# A helical minibinder against the strands of a T9SS sorting domain

An arginine sits on a strand of the target, between a second arginine and a leucine, offering both a positive charge and a long aliphatic stem to pack against. The target is a T9SS type A sorting domain-containing protein from a Flavobacteriales bacterium, and the binder is a 79-residue helical miniprotein.

Target sequence: MDVEICTGVTENLSLRGIEVYPNPNQGQFTVSLYLLADTRVQLTLFDALGKQVYTENAMATNGNWRHAMELEGLAKGLYTLNIDLEGRRFARRLVVQ

Starting binder sequence: SPSLEALAAFVAGFELDKQNLRRELRENPSLEVIERARRNFEGIWSYLQGVPFEPEDRARLEAMHREMEAFLEELRAAQ

Folding the sequences together gives this model.
């Protein structure tokens, strides 16, 4: 019986980069993902106190996926954007001014 | 107060930022990953320089800034 291809190898090959810009921003920013395969994404934004203030699900297509965010009513300050790629969790810190 | 909130948020995430970058590099070993992280951190730092911190807190933040820069250079050199 052949050894099955490890699922971790597939997950490692699907993401090549994460960029969120501009930073600082005024509630309008872009999430740019560099992907080798179509990937389900959950974006969750937390304020400085750890309260979830926004969440969104999307299908990110392979290549350079750029997703514009236009959020209203965000208080100025430091935020954490969680980026969940089918269970693989990443984060970026953002400043809203 | 806005300065206390900014300090707490930055300090709380500082080690997590480094751990997240190490994890991202394990999945995609690339100088580009490091450069993107540096740009994001500089945006955070620019914001913090505009906050009226008490002298002791500012000194702590300046030390953490130097620590992050050294960390980023260590990662770059290891690639």
């Amino acid at each position: 019986m052949d050894v099955e291809i490890c699922t971790g190898v597939t997950e490692n090959l699907s993401l090549r980069g994460i960029e969120v810009y501009p930073n600082p921003n005024q509630g309008q920013f872009t999430v740019s993902l560099y992907l080798l395969a179509d990937t389900r994404v959950q974006l969750t934004l937390f304020d400085a106190l750890g309260k979830q203030v926004y969440t969104e699900n999307a299908m990110a297509t392979n290549g350079n996926w750029r997703h514009a965010m236009e959020l209203e009513g965000l208080a100025k300050g430091l935020y954490t954007l969680n980026i969940d790629l089918e269970g693989r969790r990443f984060a970026r810190r953002l400043v809203v001014q | 107060s806005p300065s206390l909130e900014a300090l707490a948020a930055f300090v709380a995430g500082f080690e997590l930022d480094k751990q997240n970058l190490r994890r991202e590099l394990r999945e995609n070993p690339s100088l580009e990953v490091i450069e993107r992280a540096r740009r994001n951190f500089e945006g955070i730092w620019s914001y913090l320089q505009g906050v009226p911190f008490e002298p002791e807190d500012r000194a702590r933040l300046e030390a953490m800034h130097r620590e992050m820069e050294a960390f980023l250079e260590e990662l770059r050199a290891a690639q």

Every structure and binding change described here comes from computation, not experiment. That arginine is the target's R93, and the binder meets it and the surrounding surface with its first two helices. All swaps are in the binder, and each design is made from, and compared with, the best design so far.

## The charged strands and their hydrophobic edge

If we introduce E to R at position 24 and Y to M at position 47, does binding go down? Yes, it is predicted to drop sharply. The binder's E24 forms a salt bridge with target R92, while its Y47 rests on target G77 and V95. The new design has no reliable pose, so its contacts are unknown, but arginine facing arginine is a plausible source of repulsion.

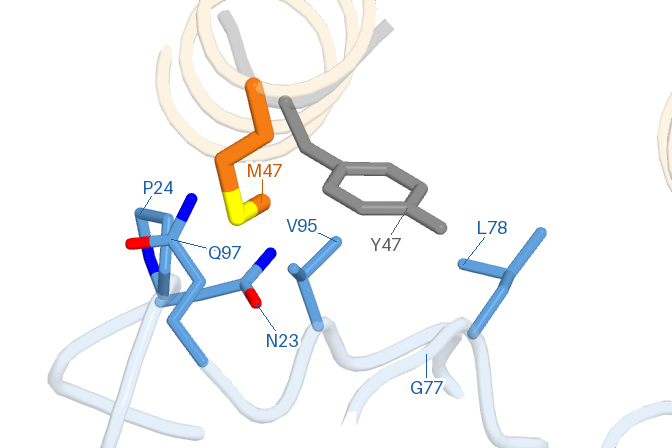
Y to M at position 47, overlaid on the earlier pose near target G77 and V95, with the old side chain gray, the new one orange and target residues blue. These views use one predicted model apiece and draw its polar contacts as dashes; some don't hold up in repeat predictions, and the text doesn't count them.

How would you characterise the impact of R to F at position 23 and Y to S at position 47? The modelled complex is destabilised. Binder R23 hydrogen-bonds to the backbone of target R89 and lies against F90. Phenylalanine's side chain cannot make that bond, and serine covers far less surface than tyrosine. Either loss could matter, and the new placement is uncertain.

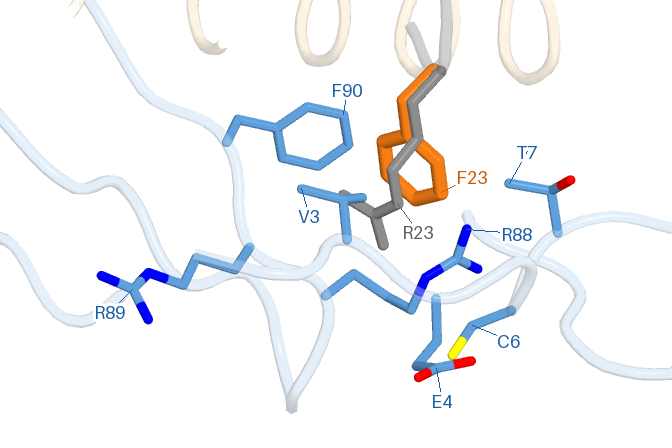
R to F at position 23, near target R89 and F90.

What do G to R at position 13 and E to Q at position 27 do to affinity? They lower the predicted affinity greatly, leaving no trustworthy pose. Binder G13 just grazes target R93, so arginine there may bring unwelcome bulk and charge. Binder E27 leans on target F90, and glutamine keeps its shape but removes a negative charge from an arginine-rich area.

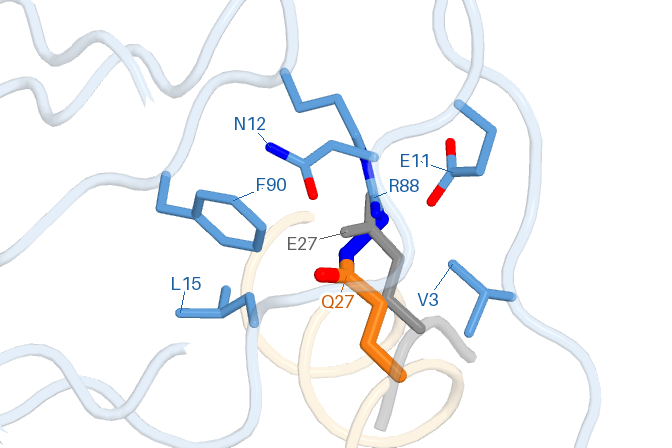
E to Q at position 27, near target R88 and F90.

Are E to G at position 24 and G to Q at position 43 enhancing, neutral or detrimental? Strongly detrimental, by prediction. Glycine cannot bridge to target R92 and tends to weaken helices. Binder G43 lightly brushes target N23, P24 and V95, where glutamine may lack room. Without a dependable pose, both explanations remain inferences.

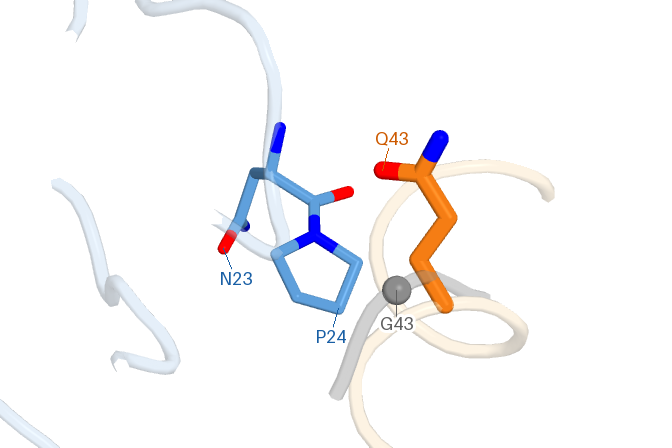
G to Q at position 43, near target N23 and P24.

True or false: F to Y at position 10 and N to Q at position 40 change binding very little. True, as computed. Binder F10 bonds to target R93 through its backbone, whereas Y10 only skims L78 and R93. Binder N40 bonds through its backbone to target N23, and also to the backbone of R93. Q40 instead hydrogen-bonds to and packs against R92, which may offset the losses.

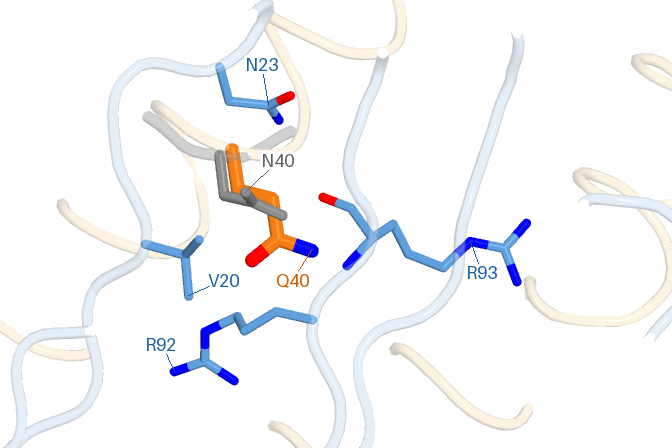
N to Q at position 40, near target N23, R92 and R93.

If we introduce R to Y at position 36 and Y to I at position 47, does binding go down? Yes, the model expects it to fall. Binder R36 lies against target E19 and pairs with its charge, which neutral tyrosine cannot do. Isoleucine keeps position 47 hydrophobic but lacks a flat ring for the G77 and V95 patch. The resulting pose is too uncertain to separate these effects.

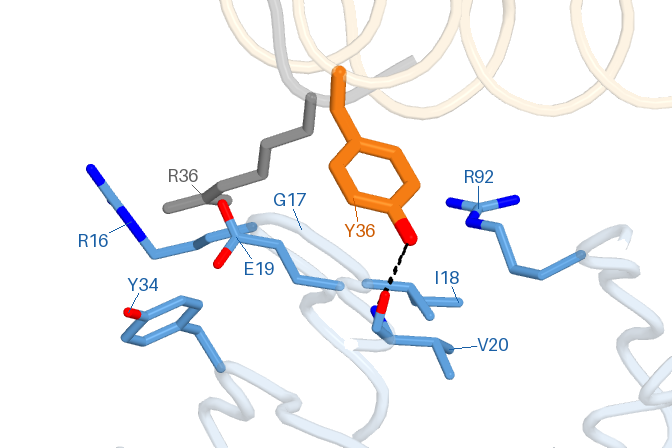
R to Y at position 36, near target E19 and Y34.

How is the bound state affected by E to A at position 24 and E to Y at position 27? It is predicted to be less stable, with no well-defined pose. The binder gives up both its salt bridge to target R92 and the glutamate lying on F90. Tyrosine could in principle pack against F90, but removing two acids probably suits this basic surface poorly.

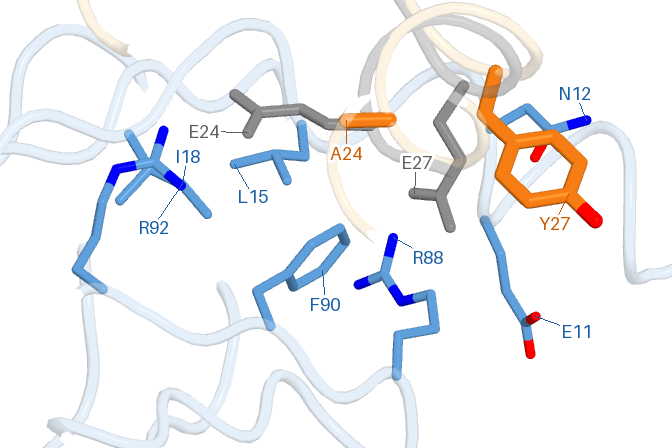
E to Y at position 27 and E to A at position 24, overlaid on the earlier pose near target F90 and R92.

What do N to D at position 20 and Y to E at position 47 do to affinity? They cut the computed affinity steeply. Binder N20 has only a glancing contact with target A91, while Y47 covers G77 and V95. No secure pose emerges, but charges beside these nonpolar residues may lose water without finding a partner.

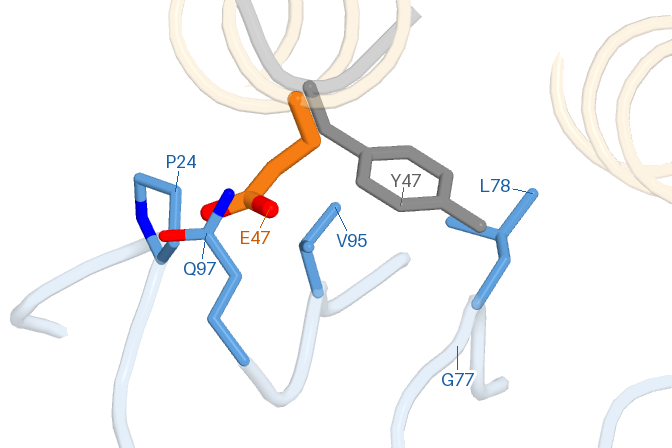
Y to E at position 47, overlaid on the earlier pose near target G77 and V95.

Would you class G to K at position 13 and E to M at position 24 as enhancing, neutral or detrimental? The prediction is heavily detrimental, and the binder's placement is unresolved. Lysine puts a positive charge near target R93, and methionine cannot pair with R92. Arginine, glycine, alanine and methionine at position 24 all appear in poorer designs, suggesting that the acid matters, although each comes with a second swap.

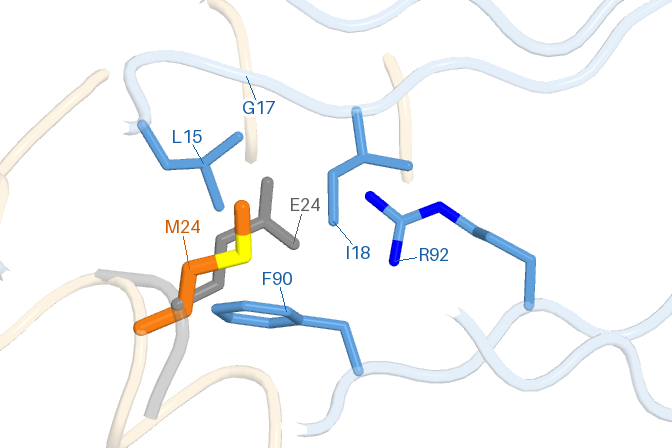
E to M at position 24, overlaid on the earlier pose near target F90 and R92.

## Around the target's R93

True or false: D to W at position 17 and N to Y at position 40 change binding very little. False; predicted binding deteriorates badly. Binder D17 packs against target R93 and forms a salt bridge with it, while N40 bonds to the same residue's backbone. Two large rings may crowd this region as well as removing the charge pair, though no credible pose is available to check.

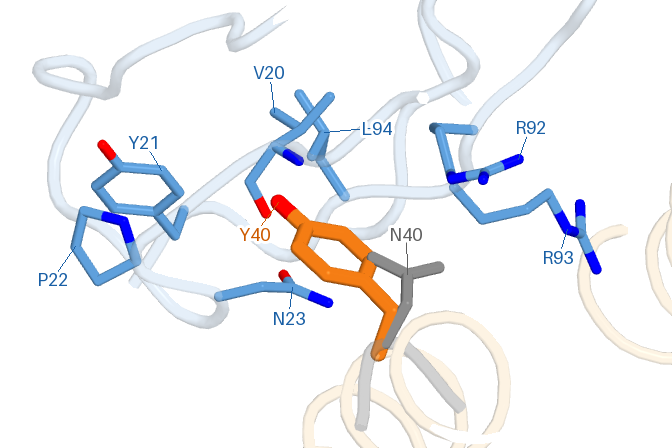
N to Y at position 40, overlaid on the earlier pose near target N23, R92 and R93.

If we introduce D to E at position 17 and R to H at position 23, does binding go down? No, it holds about steady in the model. Binder H23 reproduces arginine's bond to the backbone of target R89 and its packing on F90, so a hydrogen-bond donor may be enough there. E17 keeps the charge of D17, but here it makes only faint contact with target R93.

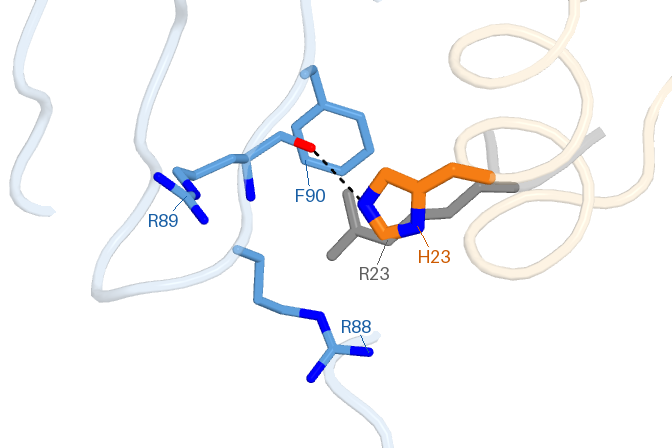
R to H at position 23, near target R89 and F90.

How would you describe the impact of A to I at position 9 and R to Y at position 39? The computed bound state is destabilised and its geometry is unclear. Binder A9 nestles against target A48 and L78 while its backbone bonds to R93, a fit that branched isoleucine may disturb. Tyrosine at position 39 also forfeits a salt bridge to target E19.

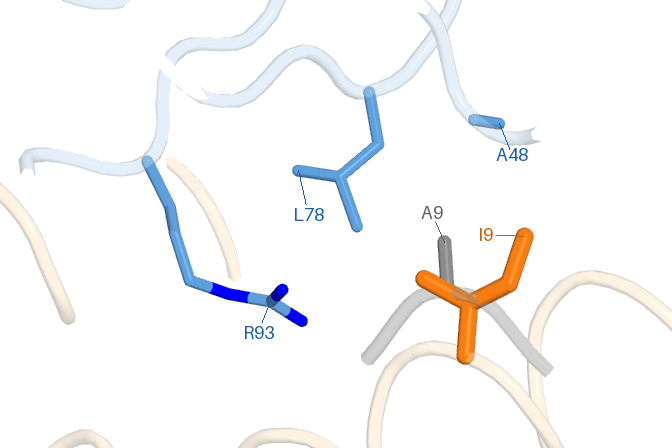
A to I at position 9, near target A48, L78 and R93.

What do N to R at position 40 and Y to F at position 47 do to affinity? Nothing meaningful is predicted. Binder F47 covers target G77 and V95 as tyrosine does, suggesting that the ring matters more than the hydroxyl. R40 loses the bonds to target N23 and R93 and packs against R92, close to its like charge. The contacts do not explain why this is tolerated.

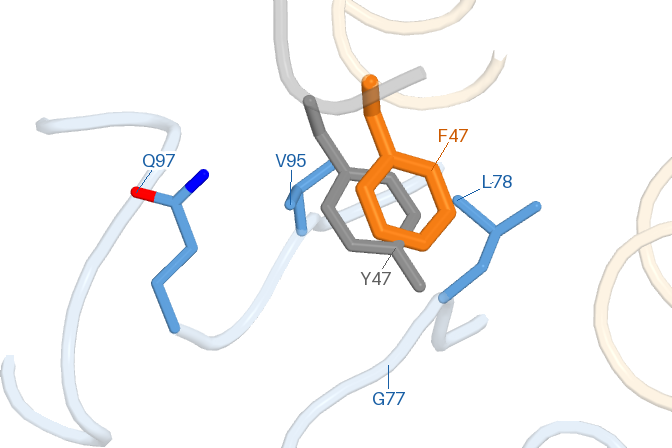
Y to F at position 47, near target G77 and V95.

## The strand at R16 and the neighbouring loops

Are D to E at position 17 and V to N at position 33 enhancing, neutral or detrimental? Strongly enhancing, by prediction. Binder E17 retains the salt bridge to target R93. V33 has no lasting target contact, but N33 hydrogen-bonds to the backbone of target R16, and binder N28 gains a bond to the backbone of L15.

An amide is well suited to exposed backbone. Since E17 also appears in an earlier neutral design, N33 is the likelier contributor, but it is never tested alone. Both swaps carry forward into the new best design so far.

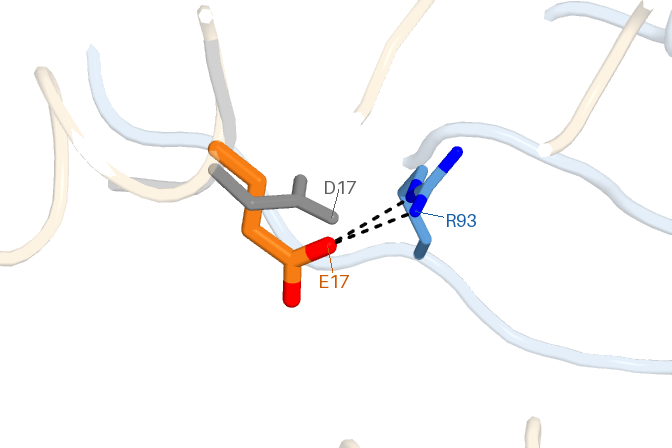
D to E at position 17, beside target R93.

True or false: E to D at position 27 and N to Q at position 40 change binding very little. False; modelled binding becomes far weaker. In the best design so far, binder E27 pairs with target R88 and sits near the like-charged E11. D27 keeps the salt bridge, and Q40 keeps the bonds to target N23 and R93 while packing on R92.

Elsewhere, binder E5 and Y47 gain packing against target L49 and G77 respectively, but N28 loses its bond to L15. The shorter acid might shift the adjacent binder loop, although these modest changes do not account for so large a drop.

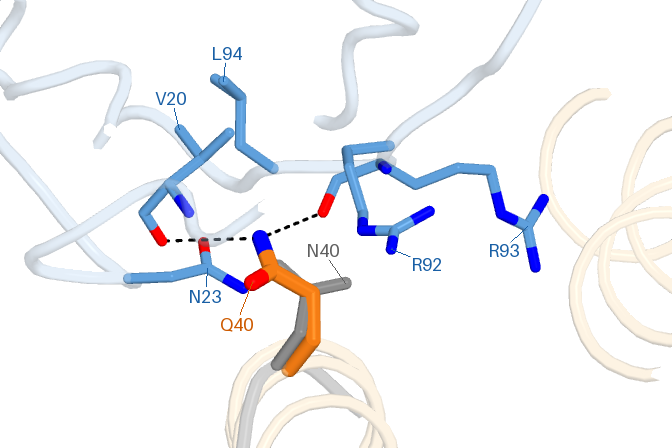
N to Q at position 40, near target N23, R92 and R93.

## The hydrophobic patch at L78 and V95

If we introduce A to L at position 6 and L to A at position 16, does binding go down? No, it is predicted to go up. Binder position 6 goes from no stable contact to a light touch on target L78, while position 16 has no stable contact before or after. Binder E17 gains packing against target R93, and Y47 against Q97. The benefit may be indirect, through how the helices sit. Both swaps carry forward into the best design so far.

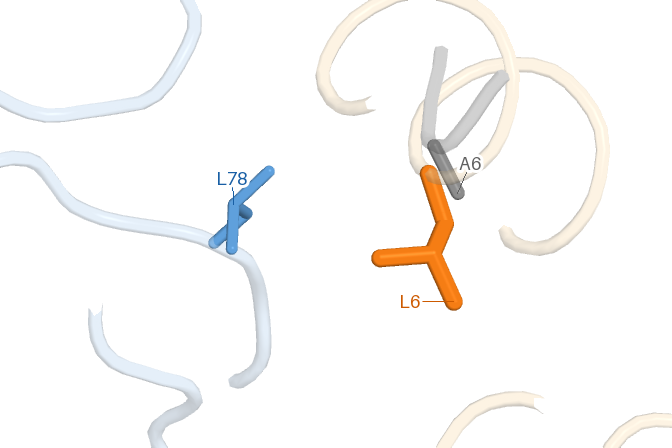
A to L at position 6, beside target L78.

How do Y to F at position 47 and L to F at position 72 affect the bound state? It is essentially unaltered in the prediction. Binder Y47 now rests on target P24, V95 and Q97, and F47 keeps the last two, so the hydroxyl again seems dispensable. Position 72, on the binder's third helix, makes no sustained target contact with either side chain.

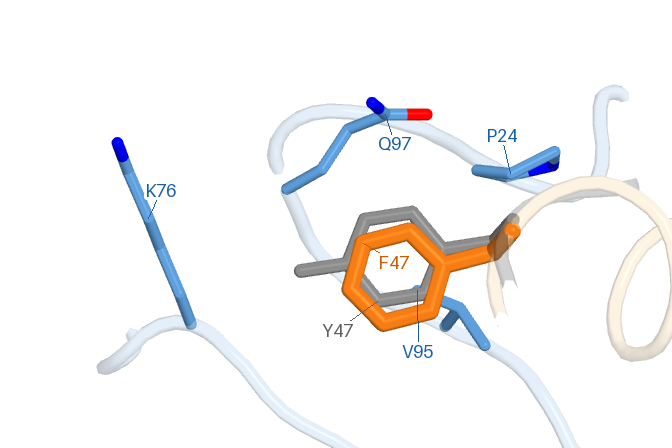
Y to F at position 47, near target P24, V95 and Q97.

What do F to Y at position 10 and N to H at position 40 do to affinity? They lower the expected affinity substantially. Binder Y10 packs against target L78 but lacks the backbone bond that F10 makes to R93. Like N40, H40 bonds to target N23 and the backbone of R93 and packs on R92. It loses the bond from its own backbone to N23, while adding packing on N23 and a bond to the backbone of V20.

Binder A9 gains contact with target A48, and I44 loses L78. Y10 may be displacing I44, but it also appears in an earlier neutral design, so the contacts leave the cause open.

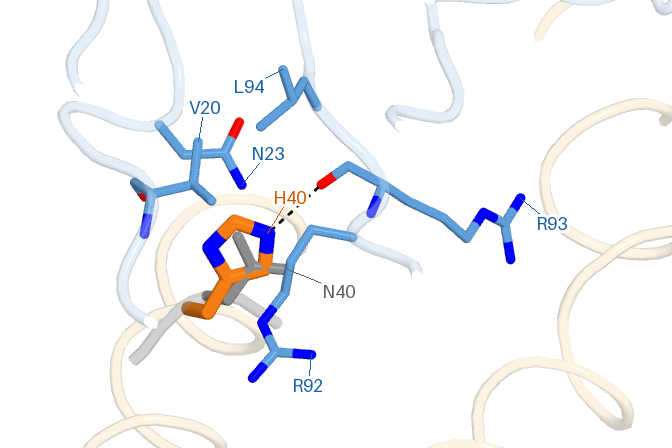
N to H at position 40, near target V20, N23, R92 and R93.

## The whole interface

The best design overall carries A to L at position 6, L to A at position 16, D to E at position 17 and V to N at position 33. Its predicted binding is far better than that of the start, and its interface is modelled with confidence.

Final binder sequence: SPSLELLAAFVAGFEAEKQNLRRELRENPSLENIERARRNFEGIWSYLQGVPFEPEDRARLEAMHREMEAFLEELRAAQ

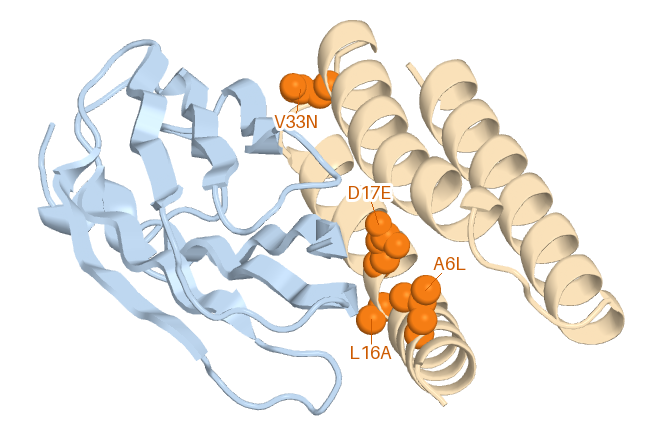
The final complex, with the target pale blue, the binder pale orange and the changed side chains as orange spheres.

The predictions favor a binder that matches the target's charges: glutamates at positions 17, 24 and 27 facing target R93, R92 and R88, and arginines at 36 and 39 facing target E19. They also favor amides that reach the target's backbone, with binder N28 at L15 and R16, N33 at R16, and N40 at R93. Position 40 accepts glutamine or arginine in the starting background, but asparagine is the safer choice.

On the hydrophobic side, the predictions favor a small binder residue at 9 beside target L78, with the backbone of 9 and 10 free to bond to R93. Binder I44 covers target L78 and V95, and position 47 suits an aromatic ring, tyrosine or phenylalanine, over V95.

They disfavor removing the paired charges, shortening E27, placing positive residues at 13, enlarging A9 or G43, putting rings at 40, and giving up the ring at 47. Because every swap comes with a partner, these preferences are inferred from pairs rather than established for single positions.